The target is a CheW-like domain-containing protein from *Priestia megaterium*.

Target sequence: MMKILTFYINNKKYGVSIDNIITIEKNDRKITDIPKTNSIIRGVVNVRSRICPVIDLRMYLENEENELNEDKKLILFDINEKNGALLVDNTDNIMDVDTENIEEFESDRVKTKVVNQDNDVFVLIEINDFDDFLEH

Starting minibinder sequence: MSKRLQTRKLVLDVVQNDANRHLRELKKEGNSRAIRRARRYAEQEKKELREKFELADEIERNQ

Here is the predicted structure of the unmutated complex.
Amino acid sequence: MMKILTFYINNKKYGVSIDNIITIEKNDRKITDIPKTNSIIRGVVNVRSRICPVIDLRMYLENEENELNEDKKLILFDINEKNGALLVDNTDNIMDVDTENIEEFESDRVKTKVVNQDNDVFVLIEINDFDDFLEH
Amino acid sequence: MSKRLQTRKLVLDVVQNDANRHLRELKKEGNSRAIRRARRYAEQEKKELREKFELADEIERNQ
Repeated sequence: MMKILTFYINNKKYGVSIDNIITIEKNDRKITDIPKTNSIIRGVVNVRSRICPVIDLRMYLENEENELNEDKKLILFDINEKNGALLVDNTDNIMDVDTENIEEFESDRVKTKVVNQDNDVFVLIEINDFDDFLEH
Repeated sequence: MSKRLQTRKLVLDVVQNDANRHLRELKKEGNSRAIRRARRYAEQEKKELREKFELADEIERNQ
């Protein structure tokens, strides 16, 4: 069993394992732009004295920049002692997912995991995929 | 749409979205040959996935 936080981008449901998630915050802080970075990095935000790169999941998933308003959410995470934030439209629930209900599909460039459990079908986002975008 | 078909659509969408990100970066550089190659590559990746889906369906029918 895995605990998965579900969330939305453009009215589509996605999930992420809570194992590395610190907390969920409203997007009510000023995101500071960073010159000359990858297009999925929207900027940085200071949360609890930590500088967190903000990953725009809408840009990552759909090549379309997200809106920066107070209705959006930041999912704060920690991997390999690096902090980051996922910018999403809204969060949904935490659900227990049986790992047998996670199907994996591999192509040359990308590996896709899909959860199909109960009445939910959604892509599972791997936080470790963002490791290279994070700074100490 | 069945859960299986929904899953397959999501997988193909992920592949296409990854390709679109790659194409966006290539278009900034203006390299027409690289753009054409990346498009063909993406279509081939989706074709291979569809073939895997069809094989899975055939195996299920023969059980």

All structures and binding changes described here are computational predictions, not experimental observations.

## Trial 1: T7V and Y41E

With T7V and Y41E present, the binder's predicted hold on the target tightens. In binder helix 1, V7 keeps threonine's contacts with target F105 and V114 and adds N116. In helix 2, E41 gives up tyrosine's contacts with target D108 and R109, while binder E45 gains a hydrogen bond to the R109 backbone. Valine plausibly suits its largely nonpolar surroundings, but neither change is tested alone. This variant becomes the parent, on which further changes are made.

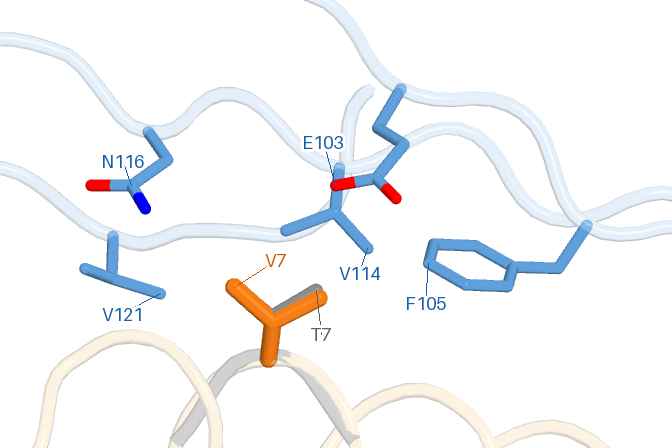
T7V near target F105, V114 and N116, with the old side chain gray, the new one orange and target residues blue. In every panel, a dashed line is a polar contact in that particular model; only those that persist from model to model count as bonds in the text.

## Trial 2: K52E and F53L

The K52E/F53L variant is predicted to bind far more weakly than the parent. It cannot be placed reliably on the target. In the parent's helix 2, K52 grazes target E106 and F53 rests against target F105, so charge repulsion or lost aromatic packing could be responsible.

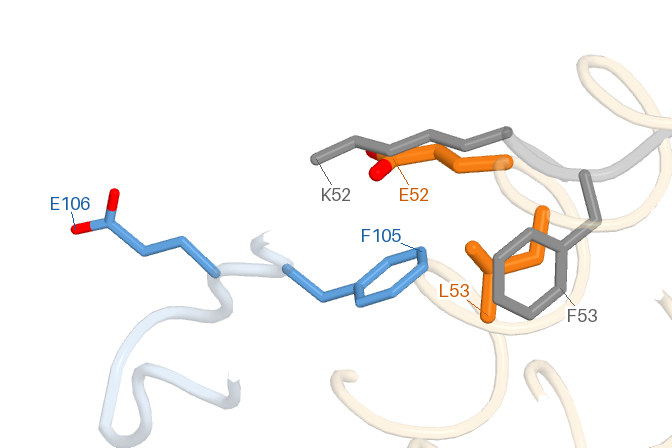
K52E and F53L beside target F105 and E106.

## Trial 3: L10N and N17M

Under L10N and N17M, predicted affinity falls sharply. No dependable binding arrangement emerges. The parent's L10 lies against target V121, F122 and V123, a hydrophobic stretch probably ill suited to asparagine. Methionine may also crowd target L61, which binder N17 touches.

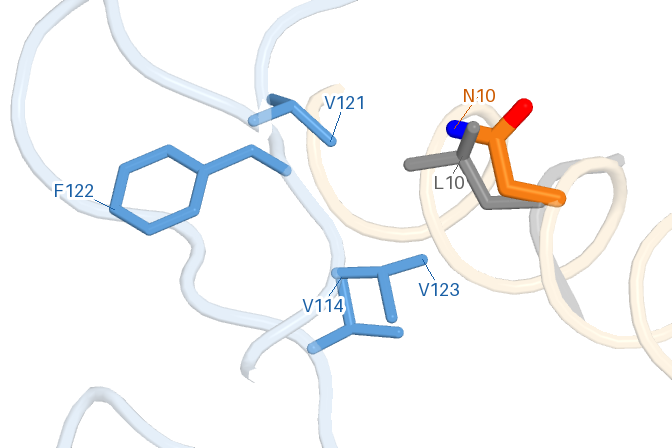
L10N overlaid on the parent's pose, near target V114, V121, F122 and V123.

## Trial 4: H22R

With H22R in place, the modelled hold stays about the same, and the parent is retained. Arginine lies against target R109 as histidine does, but loses the hydrogen bond and brings like charges together. New contacts from binder V15 and E45 to target V110 may compensate.

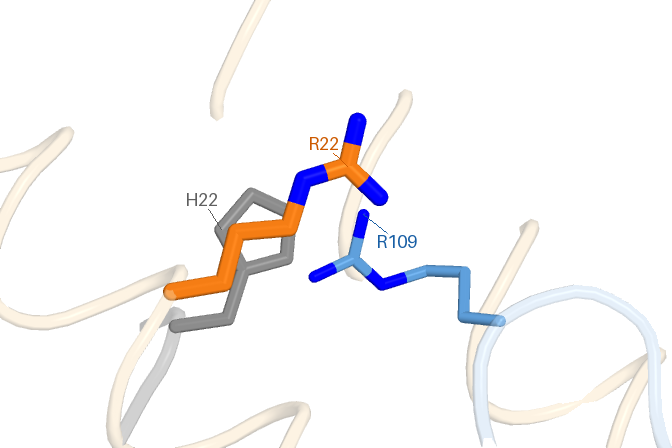
H22R beside target R109.

## Trial 5: K52H

Compared with the parent, the K52H variant is expected to bind more weakly. Lysine's marginal contact with target E106 disappears, as does binder E45's hydrogen bond to target S107. A long, positive side chain may be preferable near the acidic E106.

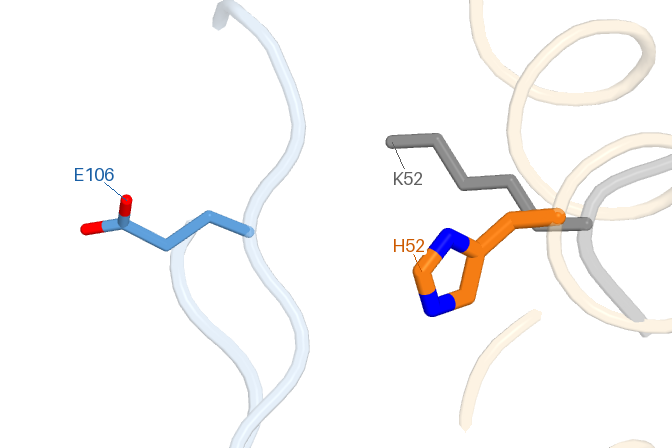
K52H near target E106.

## Trial 6: K3R and H22R

Under K3R and H22R, computed affinity rises, and both changes pass into the parent. Where binder K3 touches only target V121, R3 also hydrogen-bonds to N116 and the D118 backbone. Binder R22 behaves as before. Since H22R alone is neutral, the gain probably comes from R3, whose broad guanidinium group can bridge several acceptors.

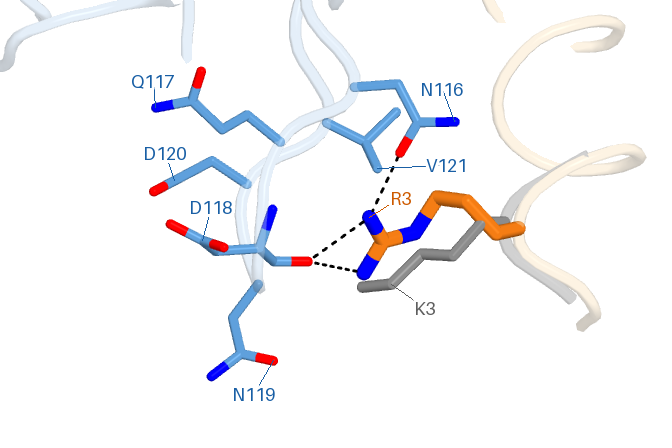
K3R near target N116, D118 and V121.

## Trial 7: L10V and R21M

When L10V and R21M are present, the predicted hold loosens greatly. The shorter V10 scarcely reaches target V114, V121 and V123, and M21 cannot reproduce arginine's hydrogen bond to the target's Y60 backbone. Binder R3 and V14 also lose some packing. Either change could be loosening helix 1.

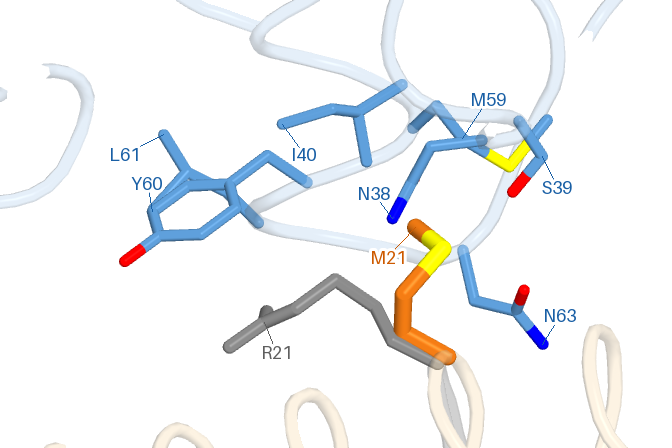
R21M near target M59, Y60 and N63.

## Trial 8: R22E and E45D

The R22E/E45D variant binds more weakly than the parent in the prediction. Binder E22 trades packing against target R109 for a salt bridge. Meanwhile, the shorter D45 loses glutamate's hydrogen bonds to target S107 and the backbone of D108, R109 and V110. That loss may outweigh the improved charge pairing, although the effects are not separated.

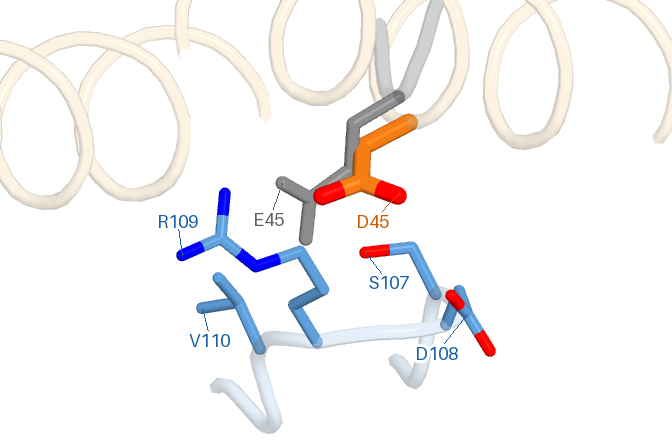
E45D beside target S107, D108, R109 and V110.

## Trial 9: R22S

Under R22S, modelled affinity drops steeply. Serine hardly reaches target R109, which now forms a salt bridge with binder E45. Histidine and arginine both pack against R109 and perform similarly, suggesting that side-chain bulk matters more here than charge.

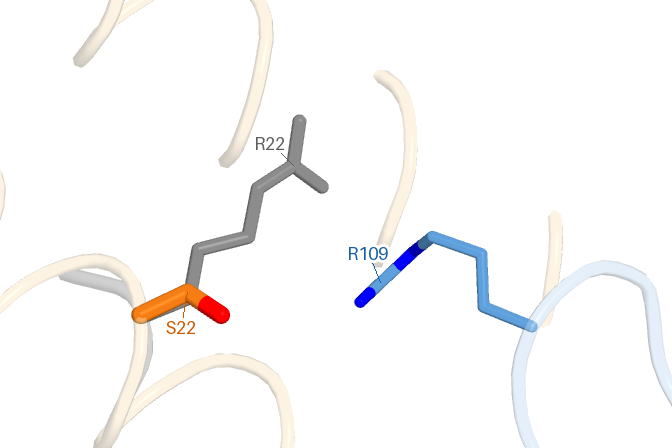
R22S near target R109.

## Trial 10: V14I

With V14I, the binder's hold is expected to loosen. Isoleucine touches target T112 and V123 just as valine does, while binder V7 loses contact with target N116. The extra carbon may nudge helix 1, but the local contacts offer no clear explanation.

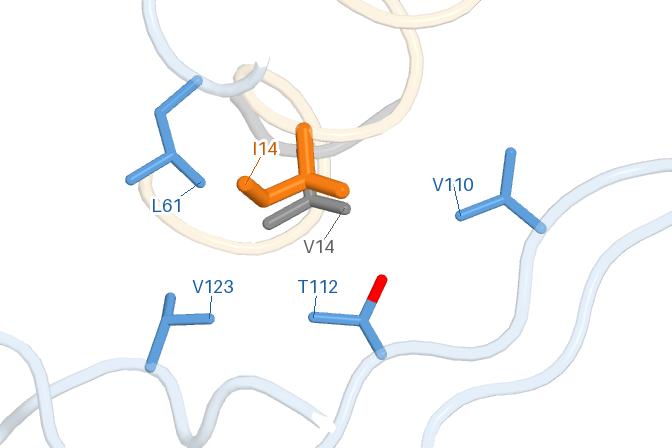
V14I among target L61, V110, T112 and V123.

## Trial 11: R24P

Relative to the parent, the R24P variant has far weaker predicted binding. Arginine's packing against target M59 is lost, along with binder E45's hydrogen bond to the target's V110 backbone. Proline lacks the amide hydrogen needed for helical bonding, so it may also distort helix 1.

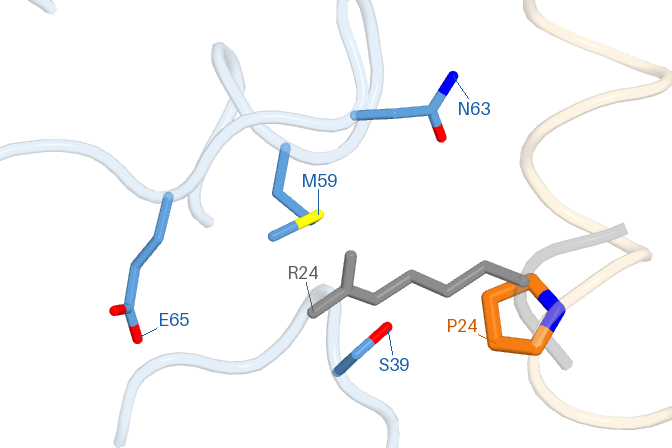
R24P near target S39, M59 and N63.

## Trial 12: N17A

Under N17A, predicted affinity goes up, and the variant becomes the parent. Alanine stays against target L61 but gives up asparagine's hydrogen bond to its backbone. A small, helix-favoring side chain may fit better here, and it avoids the cost of stripping water from an amide.

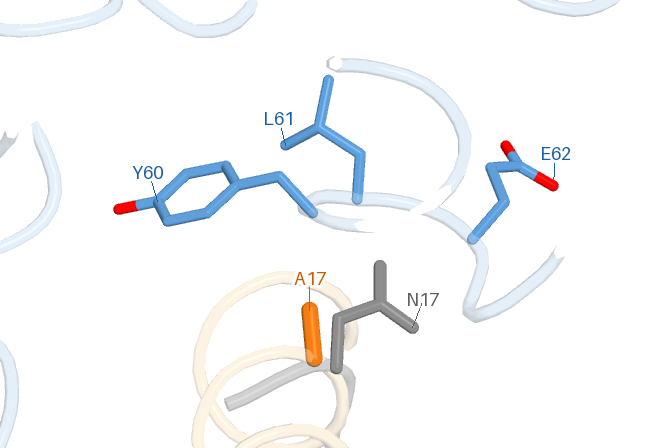
N17A beside target Y60, L61 and E62.

## Trial 13: A34G and E48G

With A34G and E48G, the computed hold is essentially unchanged, and neither is kept. These helix 2 positions make no lasting target contact before or after, which may explain why flexible glycine is tolerated.

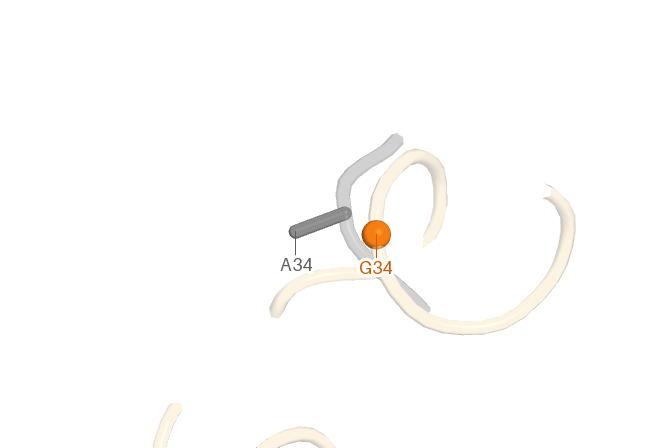
A34G, with no target residue near enough to draw.

## Trial 14: V11A and D18H

The V11A/D18H variant is predicted to bind less tightly than the parent. Binder A11 keeps valine's contact with target F105 but no longer reaches T112. Binder H18 touches target R109 and V110 without aspartate's salt bridge to R109. Thinner packing and lost charge pairing could each contribute.

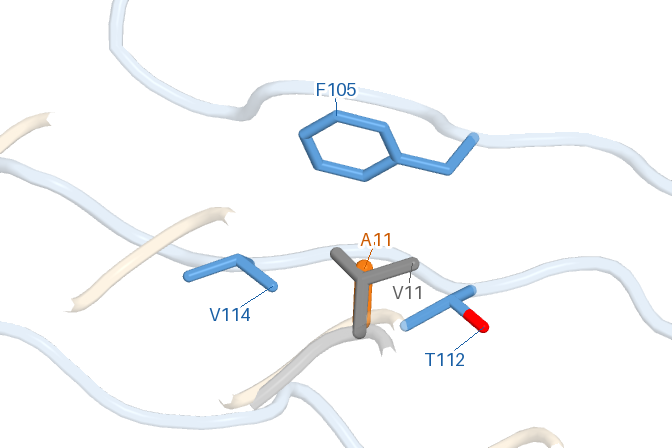
V11A near target F105, T112 and V114.

## Trial 15: N31S

Under N31S, expected affinity holds steady, and the parent stands. Neither side chain engages the target from this binder loop, so exchanging small polar residues presumably matters little.

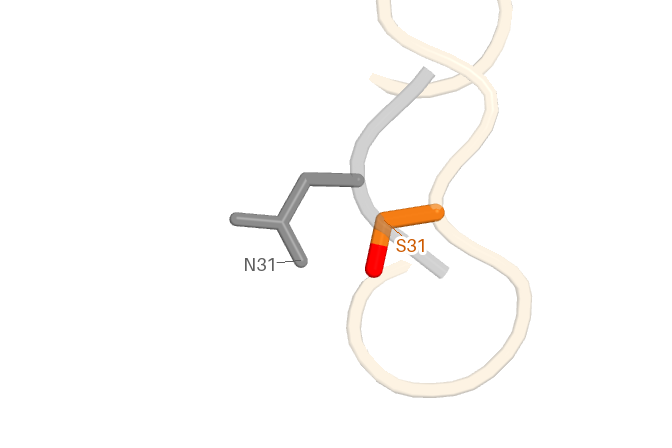
N31S, with no target residue close enough to show.

## Trial 16: R3T and L49R

Once R3T and L49R are introduced, the modelled hold loosens. Binder T3 still touches target V121 but lacks arginine's hydrogen bonds to N116 and D118. Binder R49 exchanges leucine's contact with target S107 for packing against F105 and a hydrogen bond to the E106 backbone. Helix 1 also loses contacts with target V110 and T112. The result fits a need for reach at position 3 without isolating it.

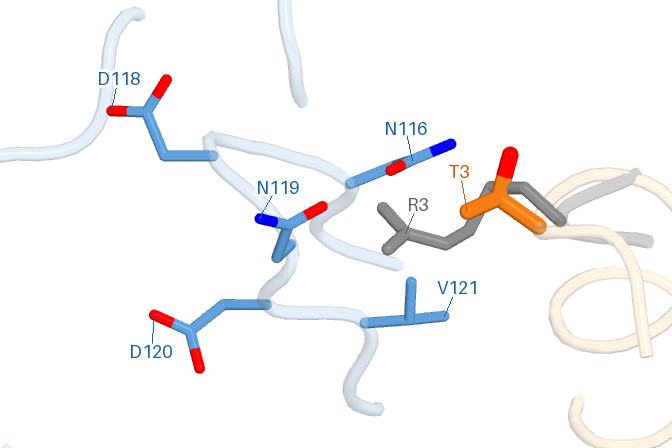
R3T near target N116, D118 and V121.

## Trial 17: A17I

Against the parent, the A17I variant is computed to bind far more weakly. No reliable pose is available to show its contacts. Alanine already touches target L61, so branched isoleucine probably lacks room, consistent with the results for asparagine and methionine.

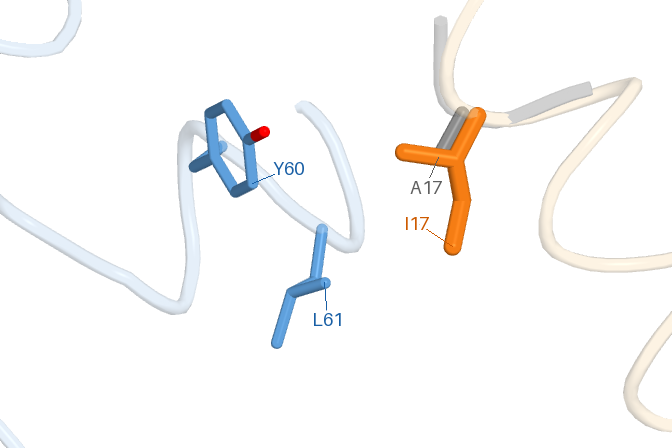
A17I beside target Y60 and L61.

## Trial 18: R24Y and E25Q

Under R24Y and E25Q, predicted affinity goes down. Binder Y24 meets target S39, abandoning arginine's packing against M59 and hydrogen bond to N63, while binder Q25 loses glutamate's contact with target N38. The salt bridge from binder D18 to target R109 gives way to one from binder E41. The new contacts apparently fail to repay these losses.

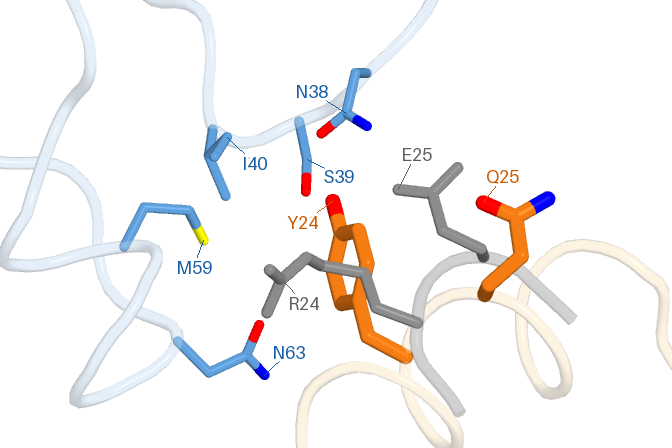
R24Y and E25Q near target N38, S39, M59 and N63.

## What the target favors

The best design carries K3R, T7V, N17A, H22R and Y41E, and is predicted to bind far better than the starting design, with a confidently modelled interface.

Final sequence: MSRRLQVRKLVLDVVQADANRRLRELKKEGNSRAIRRARREAEQEKKELREKFELADEIERNQ

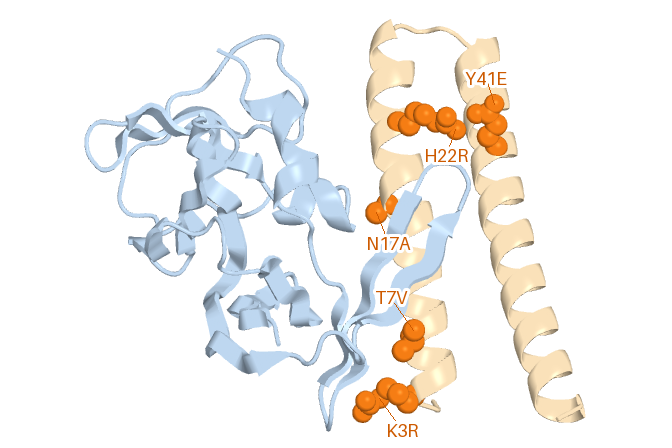
The final complex, with the target pale blue, the binder pale orange and side chains that differ from the start as orange spheres.

The predictions favor a nonpolar face on binder helix 1, with V7, L10, V11 and V14 covering the target strands around F105, T112, V114 and V121 to V123. Size appears important: valine is preferred to isoleucine at binder position 14, and small alanine suits position 17, against target L61.

Around this face, they favor polar side chains with sufficient reach. Binder R3 bonds to target N116 and D118, binder R21 and R24 to target Y60 and N63, and binder E45 to target S107 through V110. Target R109 pairs with the binder's acidic D18 and appears to need a large neighbor at position 22. On helix 2, positive K52 and aromatic F53 complement target E106 and F105.

The predictions argue against serine at binder position 22, proline at 24, histidine at 52 and bulk at 17. Shorter side chains at 3, 10, 11 and 45 also look unfavorable, although that evidence comes only from paired changes. Positions 31, 34 and 48 tolerate the substitutions tried.